Target, a bacterial anti-sigma factor antagonist: MTVDIAARGPATVAALSGEVDLECSPAVRRALLDALRDGRPVIVDLSLVSYIDSSGIASLVEAYQAARKQGTALMLAAVSPAALRVMQLARLDRVFNIRPTVDDALAVLAQ

Starting minibinder, 87 residues: SRERERLFAQLEIDGYLIQFLADDIPELREQLREAIERLRNADEDDRRRRRRIARRIRLLIAYIGRAGNLKEDFLEDVPEVIERLEQ

Structure prediction before any mutation:
């Protein structure tokens, strides 16, 4: 599991790869909180995430709260159908701003 | 108004997040109990397996603590939102 952080226009894109589970969730949490530190919007790219469980989702929840407290946008992009189902069971699809692609998320920020 | 709609949406979102964490913590405590039982039953000569189980236990304890703190953070925000809606 890896996290790749890159600036893309007005936003920071955090691209996650592999399995986001209990073992990896502390690293994901740390990377996302670090990405939020400069106050720019964060787009979490999930296109290469093959698996995510509740511990991984909790890291996303923590990032969401940090973003909300500092007044910056956090969006999720390219959530797989399996991951979306896990989120929907907890109604978190109503919490996160989810876009089909990173480019779609970037377009929202340009508006 | 718009401010009131934002505050109601915030309460609804906080409710989902609190519920997610409230449901998740007992599940992780069950996993913790199961991991402890597996360590208790592990062959004392199988050090690699014992270390792997011990690492999982540490991860579960840290997660449960962190999830609990996060849930309390959401709970602490709710009275402020309600107070603003009362005005």
């Amino acid at each position: 599991m890896t996290v790749d952080i890159a600036a893309r226009g007005p936003a920071t894109v955090a691209a996650l790869s592999g399995e986001v589970d209990l073992e990896c969730s502390p690293a994901v949490r740390r990377a996302l909180l670090d990405a939020l530190r400069d106050g720019r919007p964060v787009i979490v790219d999930l296109s290469l995430v093959s698996y995510i469980d509740s511990s991984g989702i909790a890291s996303l929840v923590e990032a969401y709260q940090a973003a909300r407290k500092q007044g910056t946008a956090l969006m999720l992009a390219a959530v797989s159908p399996a991951a979306l189902r896990v989120m929907q069971l907890a109604r978190l699809d109503r919490v996160f701003n989810i876009r089909p692609t990173v480019d779609d998320a970037l377009a929202v920020l340009a508006q | 108004s718009r401010e009131r709609e934002r505050l109601f949406a915030q309460l609804e979102i906080d409710g989902y997040l609190i519920q997610f964490l409230a449901d998740d913590i007992p599940e992780l405590r069950e996993q913790l109990r199961e991991a402890i039982e597996r360590l208790r039953n592990a062959d004392e000569d199988d050090r690699r397996r014992r270390r792997r189980i011990a690492r999982r236990i540490r991860l579960l304890i840290a997660y449960i603590g962190r999830a609990g703190n996060l849930k309390e953070d959401f709970l602490e925000d709710v009275p402020e939102v309600i107070e603003r809606l009362e005005q």

The site was mostly helical, with a nonpolar patch (target I57, A58, V61, Y64, L92 and V95) bordered by charged residues. Binder helix 1 covered this patch, while helix 2 ran from target L22 and E23 to Q65 and K69. Nothing was measured: all structures and outcomes here are computed predictions.

## Candidate 1: F20A + F74L

Binder F20 lay among target S54, I57, A58, V61, A90 and L92, and F74 met V61 and Q65. The sequence containing both swaps was predicted to bind far more loosely. No reliable pose emerged. Shrinking both aromatic side chains probably left nonpolar surface uncovered.

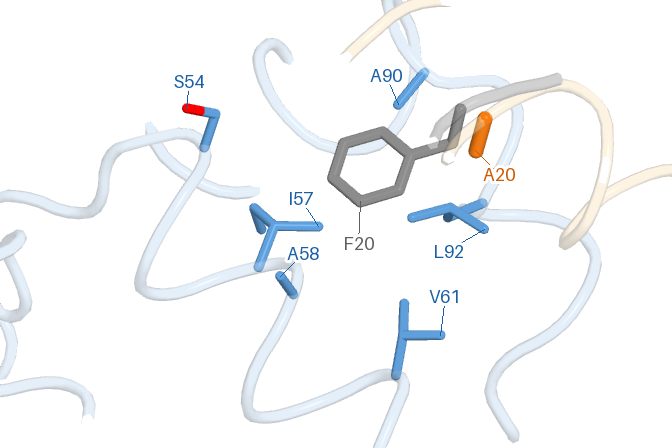
F20A beside target I57, V61 and L92, with the old side chain gray, the new one orange and target residues blue. Each close-up shows one of several predicted models, with close polar atoms joined by dashes; only those that persist from model to model count as bonds in the text.

## Candidate 2: L17E + L60F

Binder L17 rested against target V61, Y64 and V95, and L60 against L22. With this pair, modelled binding got much worse. The binder could not be placed with confidence. Burying glutamate's charge is costly and may explain this, though the bulkier F60 could also have contributed.

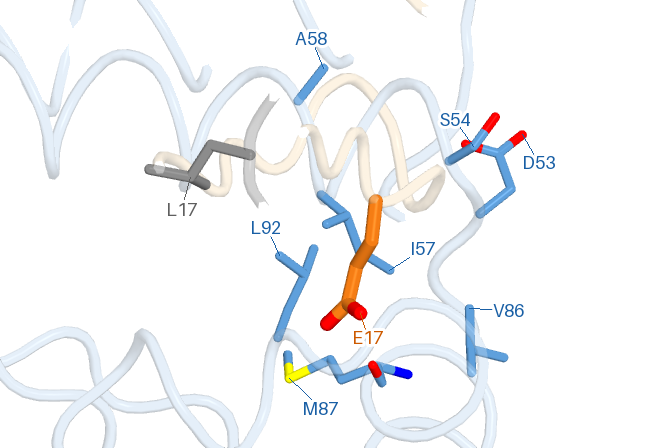
L17E laid onto the earlier pose, near target I57, M87 and L92.

## Candidate 3: E5R + Y16I

Binder E5 had no lasting target contact, while Y16 touched target R91, R94 and V95 and hydrogen-bonded to R94. Relative to the starting design, the computed result was better binding, and both swaps were carried forward.

R5 also made no steady contact. I16 kept tyrosine's neighbors without the hydrogen bond, and binder F20 lost touch with target A90. Isoleucine may have fitted better against valine and the arginines' hydrocarbon stems, but an indirect effect of R5 could not be excluded.

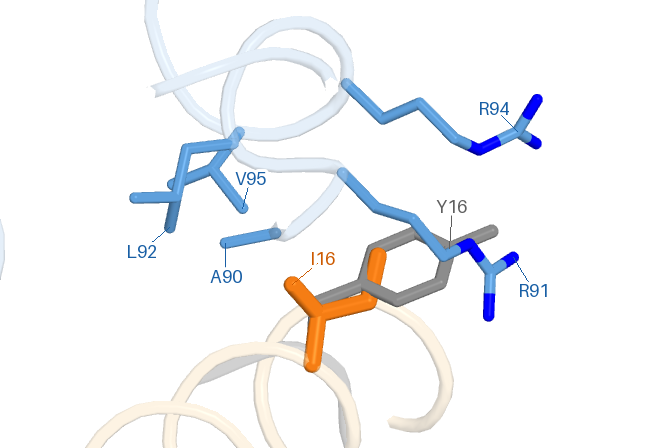
Y16I beside target R91, R94 and V95.

## Candidate 4: E12D + I13Y

In the best design so far, binder E12 formed salt bridges with target R91 and R94, and I13 touched Y64 and V95. These swaps gave a severely compromised predicted affinity. The pose became uncertain. Aspartate may have been too short to reach the arginines, or tyrosine too large for isoleucine's place.

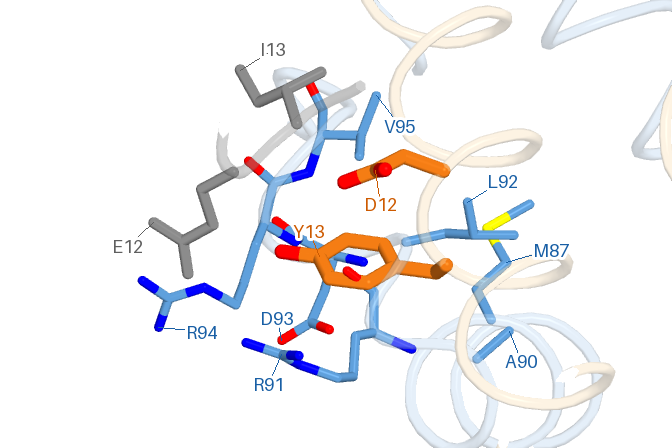
E12D + I13Y laid onto the earlier pose, near target R91, R94 and V95.

## Candidate 5: R55M + D77E

Binder R55 paired with target E23, and D77 only grazed Q65. The swaps were predicted to reduce affinity sharply. No dependable arrangement was found. Since D77E preserved charge, losing the R55 salt bridge was the more obvious suspect, though neither swap was tried alone.

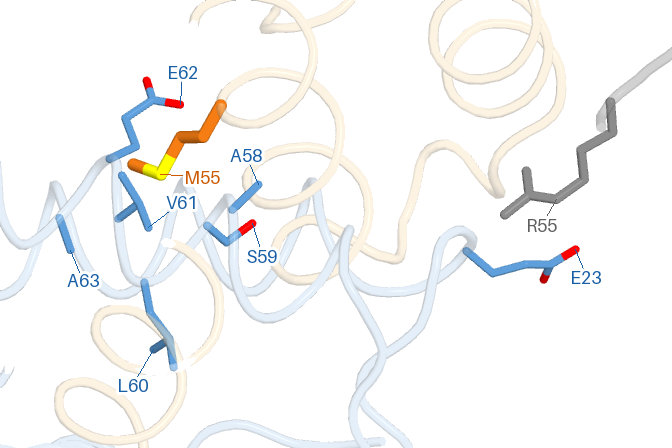
R55M laid onto the earlier pose, near target E23, S59 and E62.

## Candidate 6: I13G + Y63N

Binder I13 sat against target Y64 and V95, while Y63 covered L22, S55 and A58. This sequence bound much more loosely in the prediction. It had no trustworthy pose. Both helices probably lost packing surface, and glycine also tends to destabilize a helix.

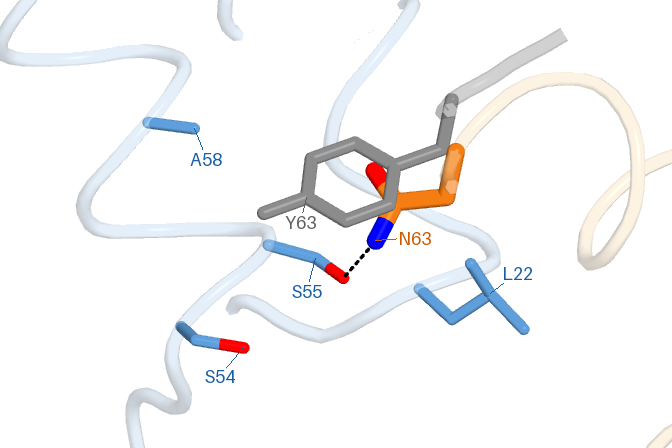
Y63N beside target L22, S55 and A58.

## Candidate 7: I13P + I16T

These binder isoleucines shared target V95, with I13 also reaching Y64, and I16 reaching R91 and R94. Here, computed binding got far worse. The binder's placement was unresolved. Proline lacks the backbone hydrogen-bond donor a helix needs and may have distorted helix 1, while threonine offered less nonpolar surface.

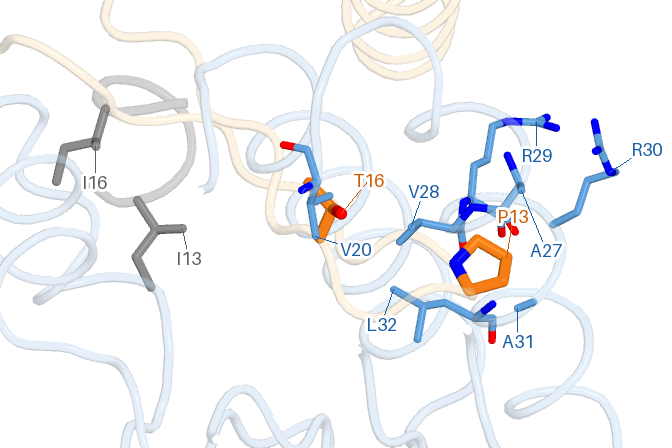
I13P + I16T laid onto the earlier pose, near target V28, R29 and L32.

## Candidate 8: I13E + Y63Q

Binder I13 contacted target Y64 and V95, and Y63 contacted L22, S55 and A58. Relative to the best design so far, this candidate was expected to bind far worse. No convincing complex formed. Both replacements suit helices, so lost nonpolar contact seemed likelier than a disrupted backbone.

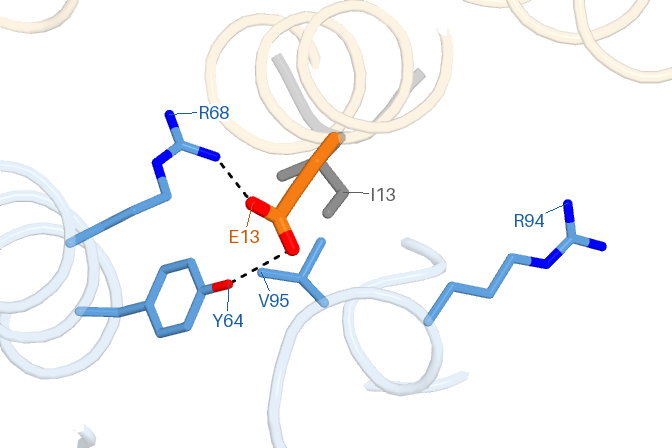
I13E beside target Y64, R68, R94 and V95.

## Candidate 9: E12H + L60F

Binder E12 bridged to target R91 and R94, and L60 leaned on L22. Introduced together, the swaps left modelled affinity badly compromised. The pose was unreliable. Histidine cannot supply glutamate's negative charge, but L60F had also accompanied the large drop in candidate 2, so either could have been responsible.

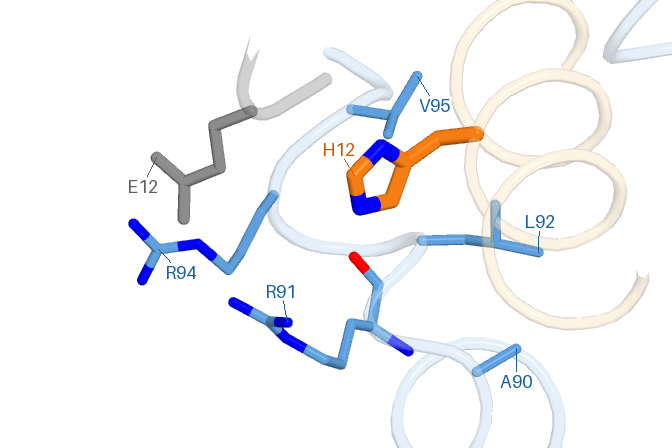
E12H laid onto the earlier pose, near target R91 and R94.

## Candidate 10: E12R + F20Y

Binder E12 paired with target R91 and R94, while F20 nestled among S54, I57, A58, V61 and L92. The combination was predicted to reduce affinity greatly.

R12 made no steady contact, plausibly repelled by the target arginines. Y20 kept I57 and L92 and reached A90, but lost S54, A58 and V61. Its hydroxyl may have prevented the ring from seating as phenylalanine had.

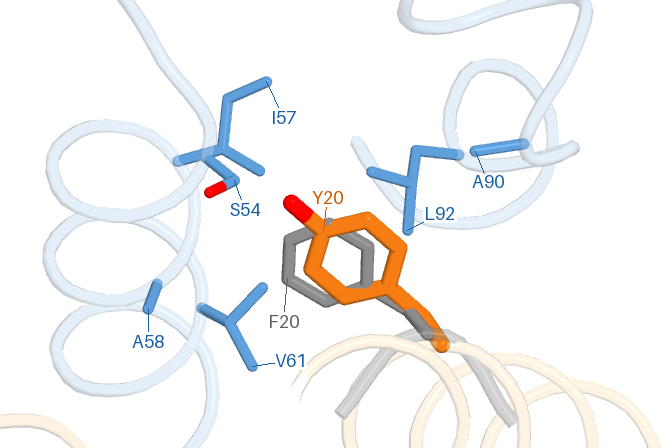
F20Y among target I57, A58, V61, A90 and L92.

## Candidate 11: Y63D + R66I

Binder Y63 lay over target L22, S55 and A58. R66 formed a salt bridge with target E62 but also pressed against the like-charged R29. The resulting sequence was modelled as binding far more loosely. No pose was credible. Any relief of repulsion was presumably outweighed by losing the aromatic ring, the salt bridge or both.

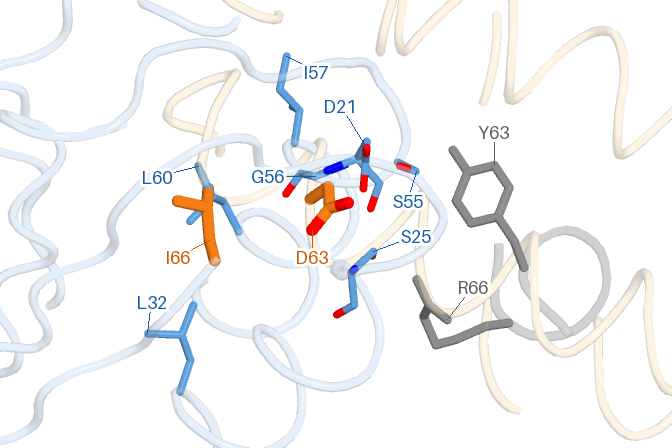
Y63D + R66I laid onto the earlier pose, near target D21, S25 and S55.

## Candidate 12: R56Q + L60F

Binder R56 only brushed target L22, whereas L60 sat firmly against it. For this pair, predicted binding got much worse. The complex was poorly defined. Every candidate carrying L60F had fared this way, suggesting little room for a ring there, although it always came with another swap.

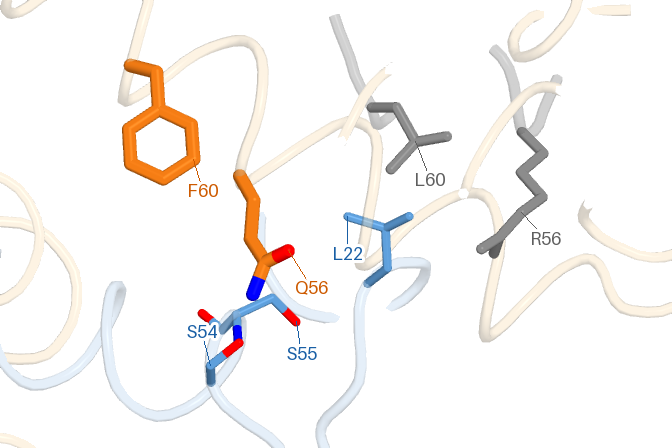
R56Q + L60F laid onto the earlier pose, near target L22, S54 and S55.

## Candidate 13: F20Y + R56W

Binder F20 occupied the patch around target I57, V61 and L92, and R56 lightly touched L22. Against the best design so far, this candidate bound far worse in the computation. It yielded no secure pose. The result again suggested that tyrosine was a poor fit, though bulky W56 may have added trouble.

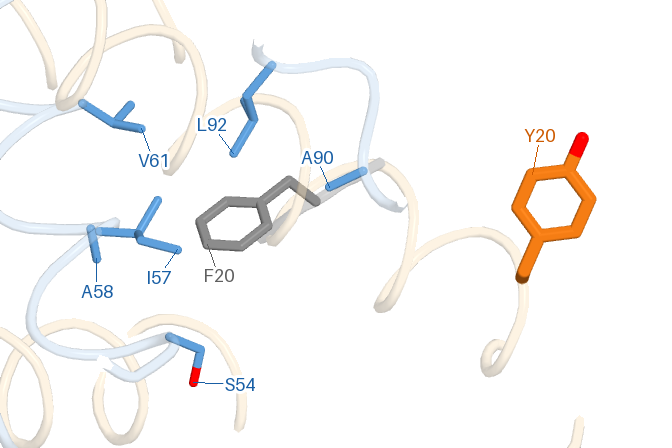
F20Y laid onto the earlier pose, near target I57, V61 and L92.

## Candidate 14: D14F + D24H

Binder D14 formed a salt bridge with target R68, and D24 hydrogen-bonded to S54. Together, the swaps gave an improved predicted affinity, and this became the best design so far.

F14 lay against R68, and H24 against S54 and S55. Binder D77 took up a salt bridge with R68, while binder Y63 gained target S25 and F74 gained Y64, which I13 no longer touched. Aromatic rings can associate favorably with arginine, so R68 may have gained a packing partner while still having an acidic one. Neither swap could be credited alone.

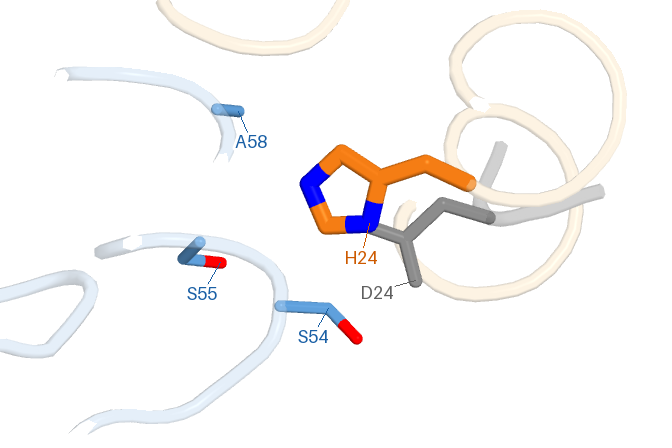
D24H beside target S54, S55 and A58.

## Candidate 15: F20W + D77R

Binder F20 still met target S54, I57, A58, V61 and L92, and D77 now paired with R68 and K69. Compared with candidate 14, these swaps were predicted to reduce affinity.

W20 lost V61, R77 merely skimmed R68, and binder H24 lost target S55. New contacts elsewhere, including binder I13 with target Y64 and R66 with E62, did not compensate. Tryptophan may have been oversized, and arginine probably suited the positive rim poorly.

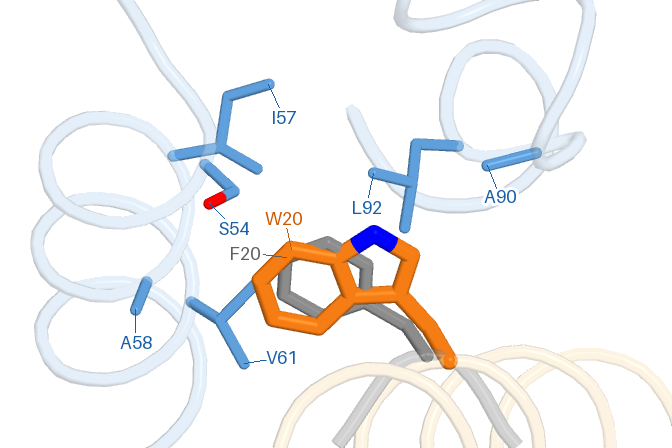
F20W among target I57, A58, V61 and L92.

## Candidate 16: I16E + L28N

Binder I16 rested on target R91, R94 and V95, while L28 had only marginal contact with S55. The sequence containing these swaps was expected to bind more loosely.

N28 stayed marginal. E16 formed a salt bridge with R91 but gave up isoleucine's packing, binder E12 lost its bridges to R91 and R94, and Y63 lost target S25. The new acid apparently competed with its neighbor, showing why an added salt bridge must be weighed against what it displaces.

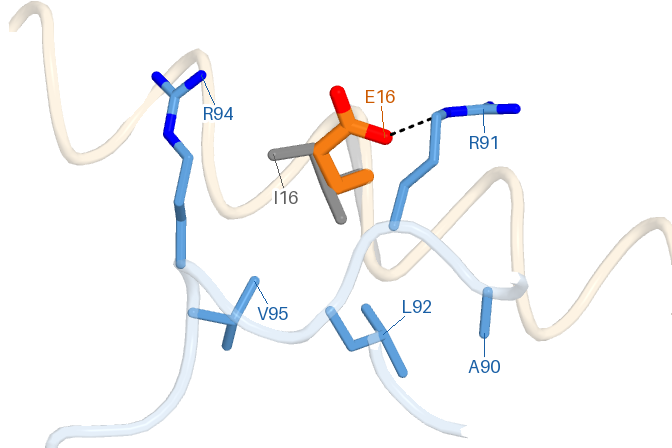
I16E beside target R91, R94 and V95.

## What the predictions favor

The best design overall was candidate 14, carrying E5R + Y16I + D14F + D24H. Its modelled interface was confident, and it was predicted to bind far better than the start.

Final sequence: SRERRRLFAQLEIFGILIQFLADHIPELREQLREAIERLRNADEDDRRRRRRIARRIRLLIAYIGRAGNLKEDFLEDVPEVIERLEQ

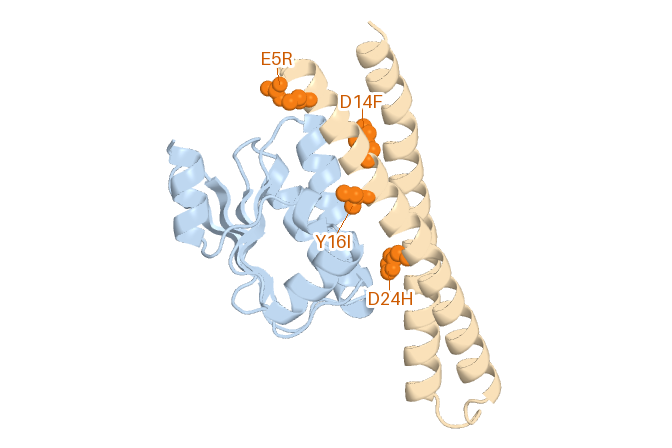
The final complex, with the target pale blue, the binder pale orange and side chains that differ from the start as orange spheres.

Because swaps came in pairs, the preferences at single positions remained inferences. The predictions favored a closely fitted nonpolar center: binder F20 against target I57, A58, V61 and L92, with aliphatic I13, I16 and L17 around V95. On helix 2, they favored keeping L60 and aromatic Y63 at target L22, and F74 at V61 and Y64.

Around this center, they favored complementary charges: binder E12 facing target R91 and R94, D77 facing R68 and K69, and R55 facing E23. Rings at binder positions 14 and 24 were jointly preferred to aspartates.

The changes to avoid, by these predictions, were resizing F20 or adding a hydroxyl to it, enlarging L60, replacing I13, putting polar or charged residues at 16, 17 or 63, and removing or reversing the charges that paired with the target's rim.